Minibinder mutations at the RimM interface

A methionine on a strand of the bacterial ribosome maturation factor RimM lay at the centre of this site, touched by successive turns of the second helix of a 69-residue minibinder. The binder's third strand ran beside a nearby target strand and loop. All structures and outcomes here were computed, and no affinity was measured.

Target sequence: MGSDTTYVRHVPAEYLECGKIINIHGLDGTVKLESWCDTPDVLASLPCIYFAENGAYRRCTIMRASVQKRFVLAHLEGTDTPEDAEKLRGLTVYAARNDLPVPEGAHFIADLIGLPVIDADTGREYGVLTDVFNAGASDIYCIATPDGERMMPAVPEFVISVDIESAIRVRPIEGMFD

Starting binder: GPIIPLDIKDVEKLFEAEPGEIFEVINLDTAEDFQELLKVIREVGETGRVYIVLEYVDGKYIVHVEPPR

The predicted pose of the binder on its target:
């Protein structure tokens, strides 16, 4: 360790929030899920979901699922009655990282939060990514720096690489980080 | 609809903007000016009242105000 130019590595989460059980559907234990994935089809295509319980994740097989508008209707292993389904109402569901598709060049925002932002050419550390918001044409990275928050469009001209295990490497426009 | 010029010094007027309005942001001279624009866009979006689309077209920064998403 040093005092030192070494930054703390970001460790990606093994389980990611992917939706929430918002209602019961019918009489066979089917649940209705709000999807937090890119599309409801991603959630509906998963082999299983997980529930956070007592500091661990309990695996729950998806026996079948379908998309209904922006929602997913899912029959979960062991949830066979409305009473079973009611116990799950309001719970956040998680997906294993390895079960999620990763479109080319795309990253989950949760994997970006906390990453150091460093100069692709010099290695200078500018700050840490704290938020991402969308402004139509592109996402905007919000970066906490010693001189305050700075924002940068997440476009290839400025963002050279993203390594979710280490850093976001950028080539900023002159003056963006002083 | 008409594109209304919006001086960067007056960018906080976006808090009062209504869906369907279109602005050309003028006098963006410095990196600090661009940071201010992005800050205001973020804060306006956080109100949930409108959705802001920022576009760069023909050397101009165009702000489209849209219904919330």
């Amino acid at each position: 360790m040093g005092s030192d130019t070494t930054y703390v590595r970001h460790v990606p989460a093994e389980y990611l929030e992917c939706g929430k059980i918002i209602n019961i559907h019918g009489l066979d234990g089917t649940v209705k899920l709000e999807s937090w994935c890119d599309t409801p089809d991603v959630l509906a295509s998963l082999p299983c979901i997980y529930f956070a319980e007592n500091g661990a994740y309990r695996r729950c097989t998806i026996m079948r699922a379908s998309v209904q508008k922006r929602f997913v209707l899912a029959h979960l292993e062991g949830t066979d009655t409305p009473e079973d389904a009611e116990k799950l109402r309001g719970l956040t569901v998680y997906a294993a990282r390895n079960d999620l598709p990763v479109p080319e060049g795309a990253h989950f925002i949760a994997d970006l939060i906390g990453l150091p932002v460093i100069d692709a050419d010099t290695g200078r550390e500018y700050g840490v990514l704290t938020d991402v918001f969308n402004a139509g044409a592109s996402d905007i990275y919000c970066i906490a720096t010693p001189d305050g928050e700075r924002m940068m469009p997440a476009v290839p001209e400025f963002v050279i690489s993203v390594d979710i295990e280490s850093a976001i490497r950028v080539r900023p426009i002159e003056g963006m980080f002083d | 609809g008409p594109i209304i010029p919006l001086d960067i010094k007056d960018v906080e007027k976006l808090f009062e903007a209504e869906p369907g309005e279109i602005f050309e942001v003028i006098n963006l001279d410095t990196a600090e000016d661009f940071q201010e624009l992005l800050k205001v866009i973020r804060e306006v979006g956080e109100t949930g009242r409108v959705y802001i689309v920022l576009e760069y077209v023909d050397g101009k920064y165009i702000v489209h105000v849209e219904p919330p998403r």

Each mutant of the binder was made from, and compared with, the best design so far, called the reference.

V53S changed a valine on the binder's third strand that rested against target Gly136. Predicted binding was essentially unchanged, and the valine stayed. The serine only grazed target Ala135, Gly136 and Ala137, suggesting that the valine's contact had contributed little.

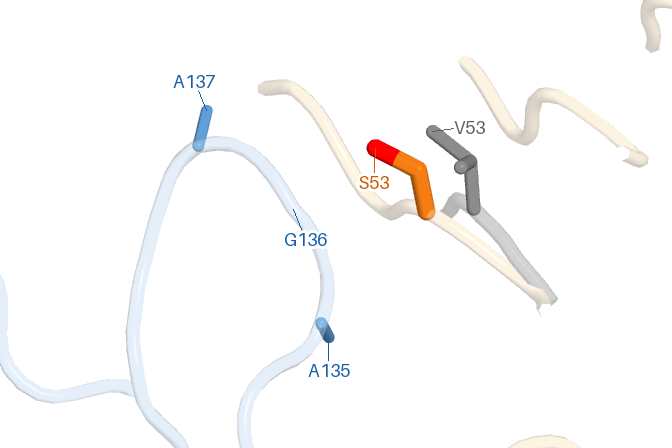
V53S beside target Ala135, Gly136 and Ala137, with the old side chain gray, the new one orange and target residues blue. In every panel, a dashed line is a polar contact in that particular model; a bond that most other predictions lack is treated as absent in the text.

G45L replaced a glycine in the second helix that had no steady contact with the target. The mutant came out ahead in the prediction and became the reference. Leu45 reached target Phe133, probably covering part of its nonpolar ring, and leucine may also have steadied the helix.

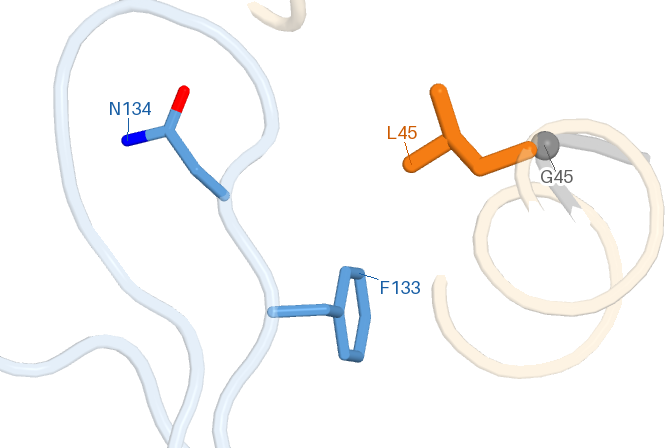
G45L with target Phe133 and Asn134.

Q35R altered a helix glutamine that lay against target Arg150 and Met151 and hydrogen-bonded to the Met151 backbone. Predicted binding was much weaker. The binder could not be placed reliably, so the cause is uncertain, but a positive charge beside target Arg150 could have been repelled.

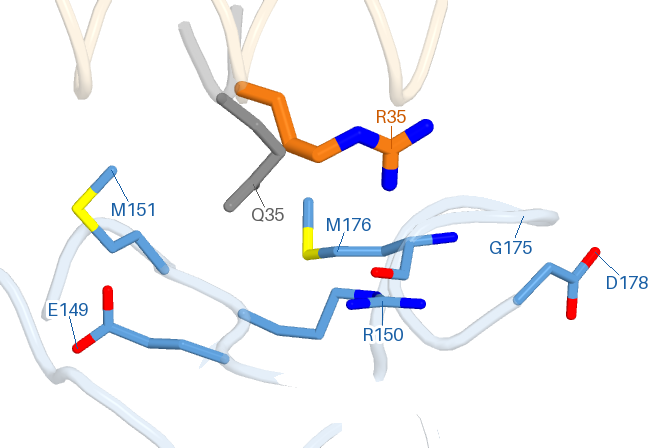
Q35R with target Glu149, Arg150, Met151 and Met176.

I41V shortened a helix isoleucine that only brushed target Phe133 and Ala135. The mutant finished about level in the prediction and was not kept. Valine made the same glancing contacts, so the missing methyl group apparently mattered little.

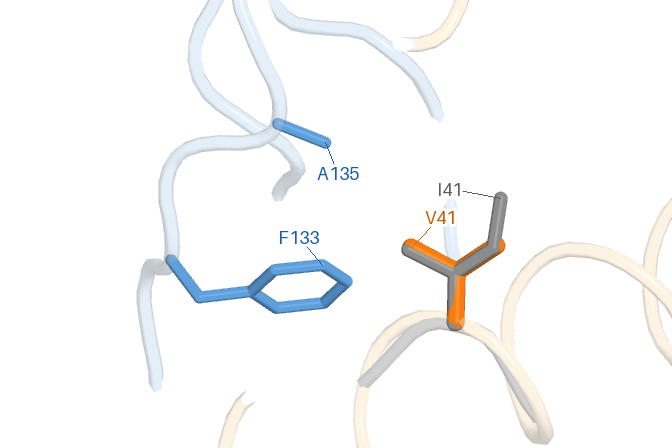
I41V with target Phe133 and Ala135, the old binder laid onto the new pose.

R42P replaced a helix arginine that touched target Asp131, Phe133, Cys142 and Met151 and formed salt bridges with Asp131 and Glu149. Predicted binding was sharply reduced, and no reliable arrangement of the complex emerged. Proline lacks the backbone amide hydrogen that a helix uses, and it probably distorted this one.

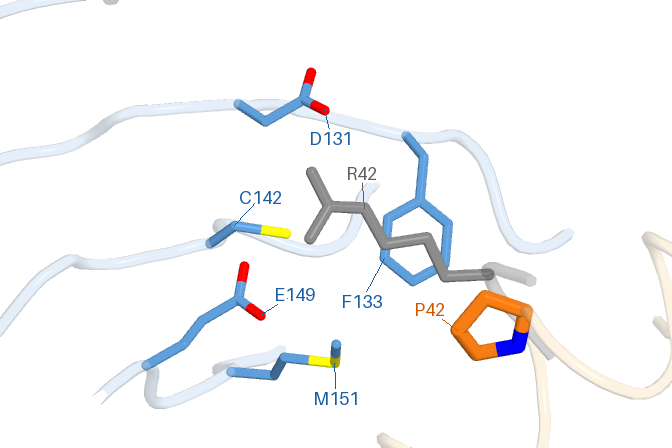
R42P with target Asp131, Phe133, Cys142, Glu149 and Met151.

L45W put tryptophan in place of the leucine resting on target Phe133. This mutant fell far behind in the prediction. It gave no dependable bound structure, though a plausible explanation is that the broad indole ring did not fit where leucine had.

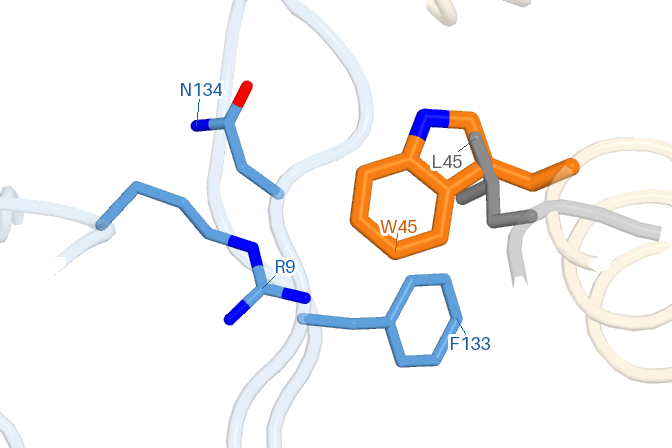
L45W with target Arg9, Phe133 and Asn134.

R42V removed the arginine that paired with target Asp131 and Glu149 and lay across Phe133, Cys142 and Met151. Predicted binding stayed about the same, and arginine was retained. In a shifted pose, valine contacted target Phe133, Ile140 and Met151. Binder Ala31, Phe34 and Leu38 gained contacts with target Met176, Ile173 and Met152, respectively, while binder Phe34 left target Pro153 and binder Leu45 left target Phe133. New nonpolar contacts seem to have offset the losses, which suggests that proline's penalty came from more than missing salt bridges.

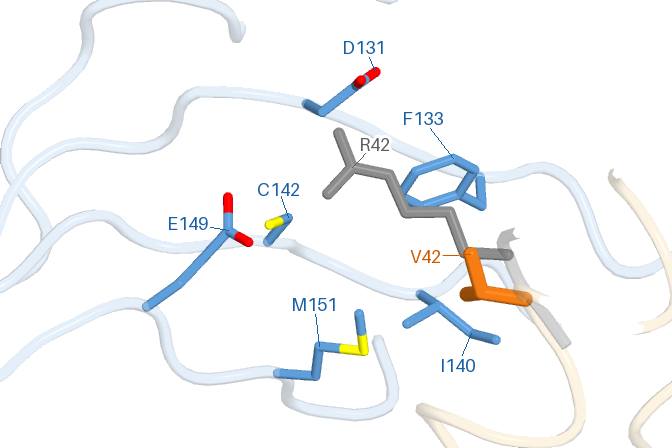
R42V with target Asp131, Phe133, Ile140, Glu149 and Met151.

F34L exchanged a helix phenylalanine, which sat against target Pro153, for leucine. Predicted binding was much stronger, and G45L+F34L became the reference. Leu34 met target Ile173 instead. Binder Ala31, Leu38 and Tyr51 picked up packing against target Met176, Met152 and Gly136, respectively, while binder Arg42 no longer pressed against target Asp131 and Cys142. The smaller side chain may have let the helix settle more snugly onto the nonpolar surface.

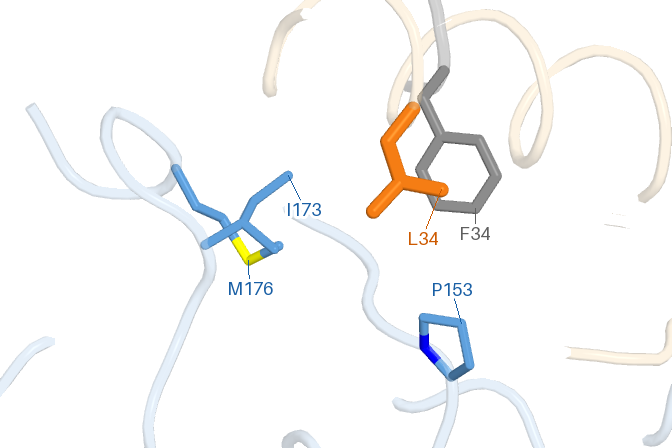
F34L with target Pro153, Ile173 and Met176.

L45M swapped the leucine on target Phe133 for an unbranched side chain. The mutant came out behind in the prediction. Methionine touched target Phe133 and Ala135, and binder Tyr51 gained a hydrogen bond to the backbone of target Asn134, so the contacts did not explain the loss. Holding a more flexible side chain in place may have carried a cost.

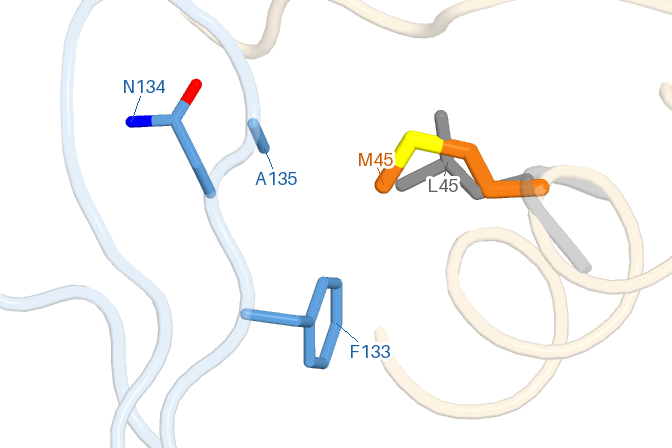
L45M with target Phe133, Asn134 and Ala135.

Y51H changed a third-strand tyrosine that hydrogen-bonded to target Asn134 and to the backbone of Gly136, against which it also lay. Predicted binding was weaker. Histidine only skimmed those residues, probably because it was too short to reach as the tyrosine had.

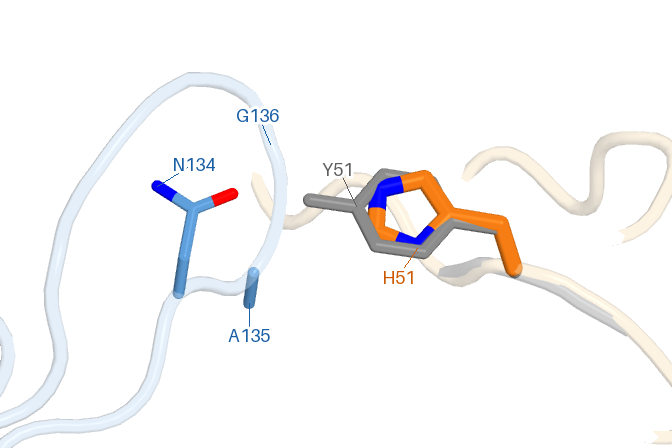
Y51H with target Asn134, Ala135 and Gly136.

L54K replaced a third-strand leucine whose backbone hydrogen-bonded to that of target Ala135. The prediction put this mutant far behind. The backbone bond survived and binder Tyr51 gained one to the target Asn134 backbone, but binder Leu38, Tyr51 and Tyr56 lost their packing against target Met152, Gly136 and Glu157, respectively. A charge at this formerly nonpolar position may have disturbed how the strand and helix sat together.

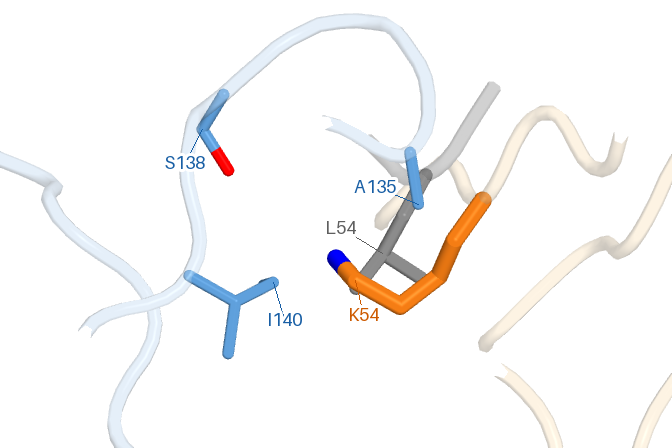
L54K with target Ala135, Ser138 and Ile140.

Y51G removed the side chain that bonded to target Asn134 and Gly136. Predicted binding was reduced. Glycine made no lasting contact, and a new backbone hydrogen bond between binder Ile52 and target Gly136 apparently did not make up for the tyrosine.

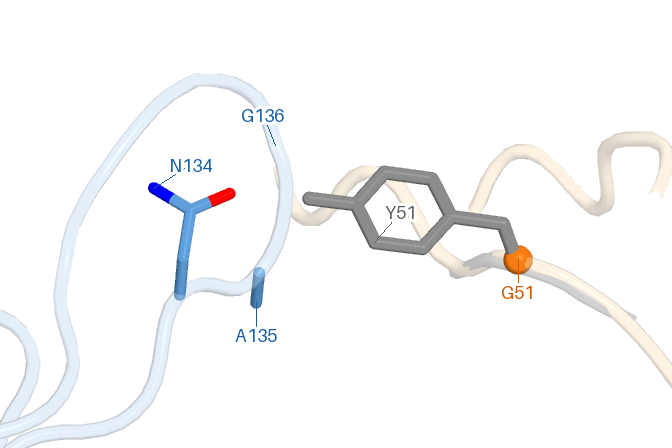
Y51G with target Asn134, Ala135 and Gly136.

Y51N put a small amide in place of the same tyrosine at target Asn134 and Gly136. It too came out behind in the prediction. Asparagine held no steady contact, suggesting, as histidine had, that a polar group here also needed reach.

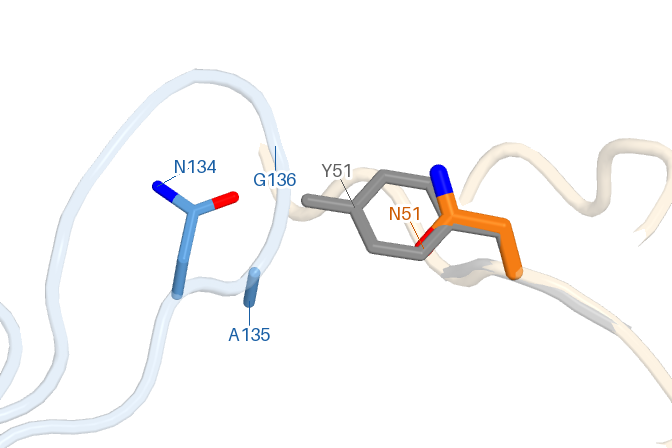
Y51N with target Asn134, Ala135 and Gly136.

Q35E turned the glutamine lying on target Arg150 and Met151 into an acid of nearly the same shape. Predicted binding was greatly reduced. Glutamate still touched target Met151 and hydrogen-bonded to its backbone, but lost Arg150. That modest change hardly explained so large a drop. Partly burying a charge, or losing the amide's hydrogen-bond donor, may have contributed.

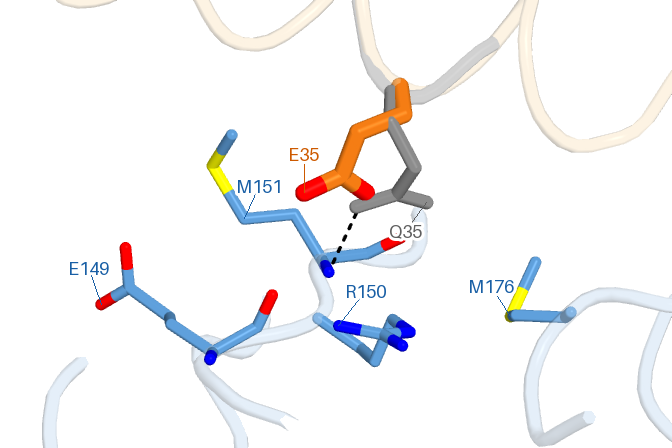
Q35E with target Glu149, Arg150, Met151 and Met176.

L38I moved the branch point of a helix leucine nestled among target Ile140, Met151 and Met152. The result was weaker predicted binding. Isoleucine kept both methionines but traded target Ile140 for Pro153, so leucine's shape probably suited this patch better.

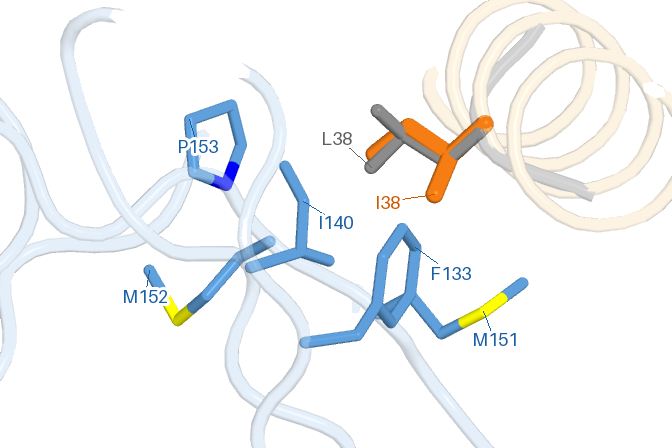
L38I with target Phe133, Ile140, Met151, Met152 and Pro153.

V53S, now made on G45L+F34L, again replaced the valine resting on target Gly136. Predicted binding was improved, and the mutant became the reference. Ser53 hydrogen-bonded to the backbone of target Ala137. Binder Tyr51 gained a bond to the target Asn134 backbone, and the backbone of binder Leu54 bonded to both the backbone and side chain of target Ser138. Since this mutation had been neutral in the starting binder, the intervening helix mutations may have positioned the strand so that serine could engage the loop.

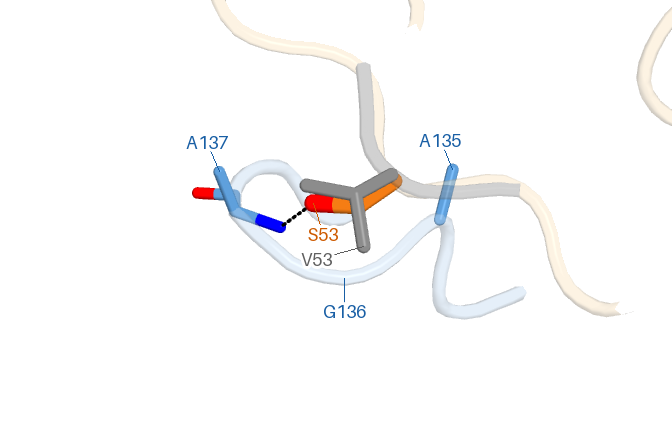
V53S with target Ala135, Gly136 and Ala137.

Q35W replaced the glutamine that touched target Arg150 and Met151 and bonded to the latter's backbone. The mutant came out behind in the prediction. Tryptophan lay against target Arg150 and Met176 but lost both the contact and the hydrogen bond with Met151, which the new packing apparently could not replace.

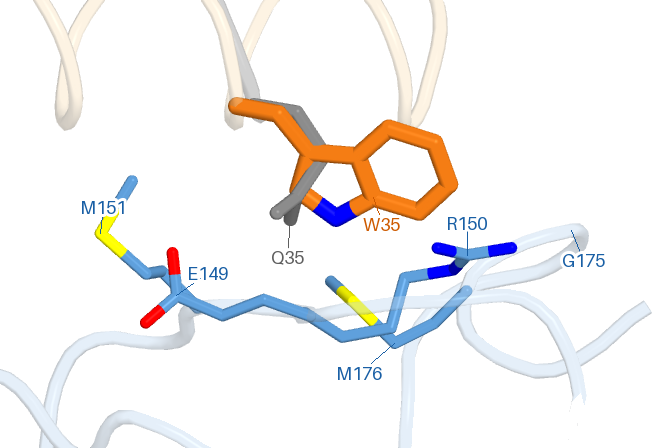
Q35W with target Glu149, Arg150, Met151, Gly175 and Met176.

The best design overall was F34L+G45L+V53S, with a confidently modelled interface and much stronger predicted binding than the starting binder.

Final binder: GPIIPLDIKDVEKLFEAEPGEIFEVINLDTAEDLQELLKVIREVLETGRVYISLEYVDGKYIVHVEPPR

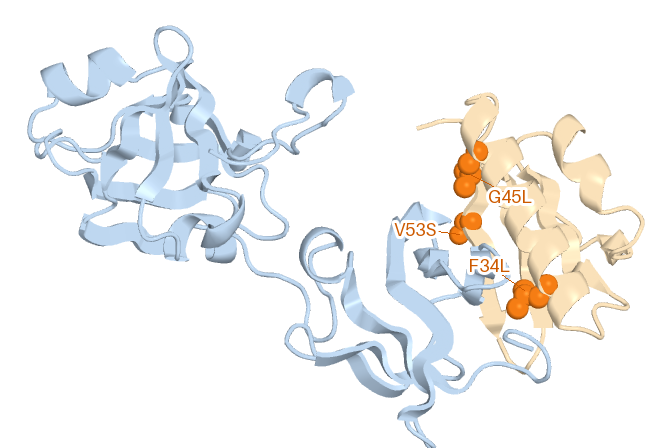
The whole final complex, with the target pale blue, the binder pale orange and side chains that differ from the start as orange spheres.

The predictions favored a binder helix that laid medium-sized nonpolar side chains on RimM: Leu34 on target Ile173, Leu38 on target Ile140, Met151 and Met152, and Leu45 on target Phe133. Binder position 35 did best with glutamine, a neutral amide bonded to the backbone of target Met151. Binder position 42 accepted arginine or valine, and position 41 isoleucine or valine.

Along the binder's third strand, the predictions favored Tyr51 for its reach to target Asn134 and Gly136, a nonpolar Leu54 with its backbone paired to target Ala135 and Ser138, and, once the helix carried Leu34 and Leu45, a small polar Ser53 at target Ala137. Binder Ala31, against target Ile173, Gly175 and Met176, and binder Tyr56, against target Val155, Glu157 and Phe158, completed the interface but were never varied. The largest predicted penalties came from either charge at binder position 35, proline at 42, tryptophan at 45, lysine at 54 and keeping phenylalanine at 34. Tryptophan at 35, isoleucine at 38, glycine or methionine at 45 and shorter residues at 51 were also disfavored.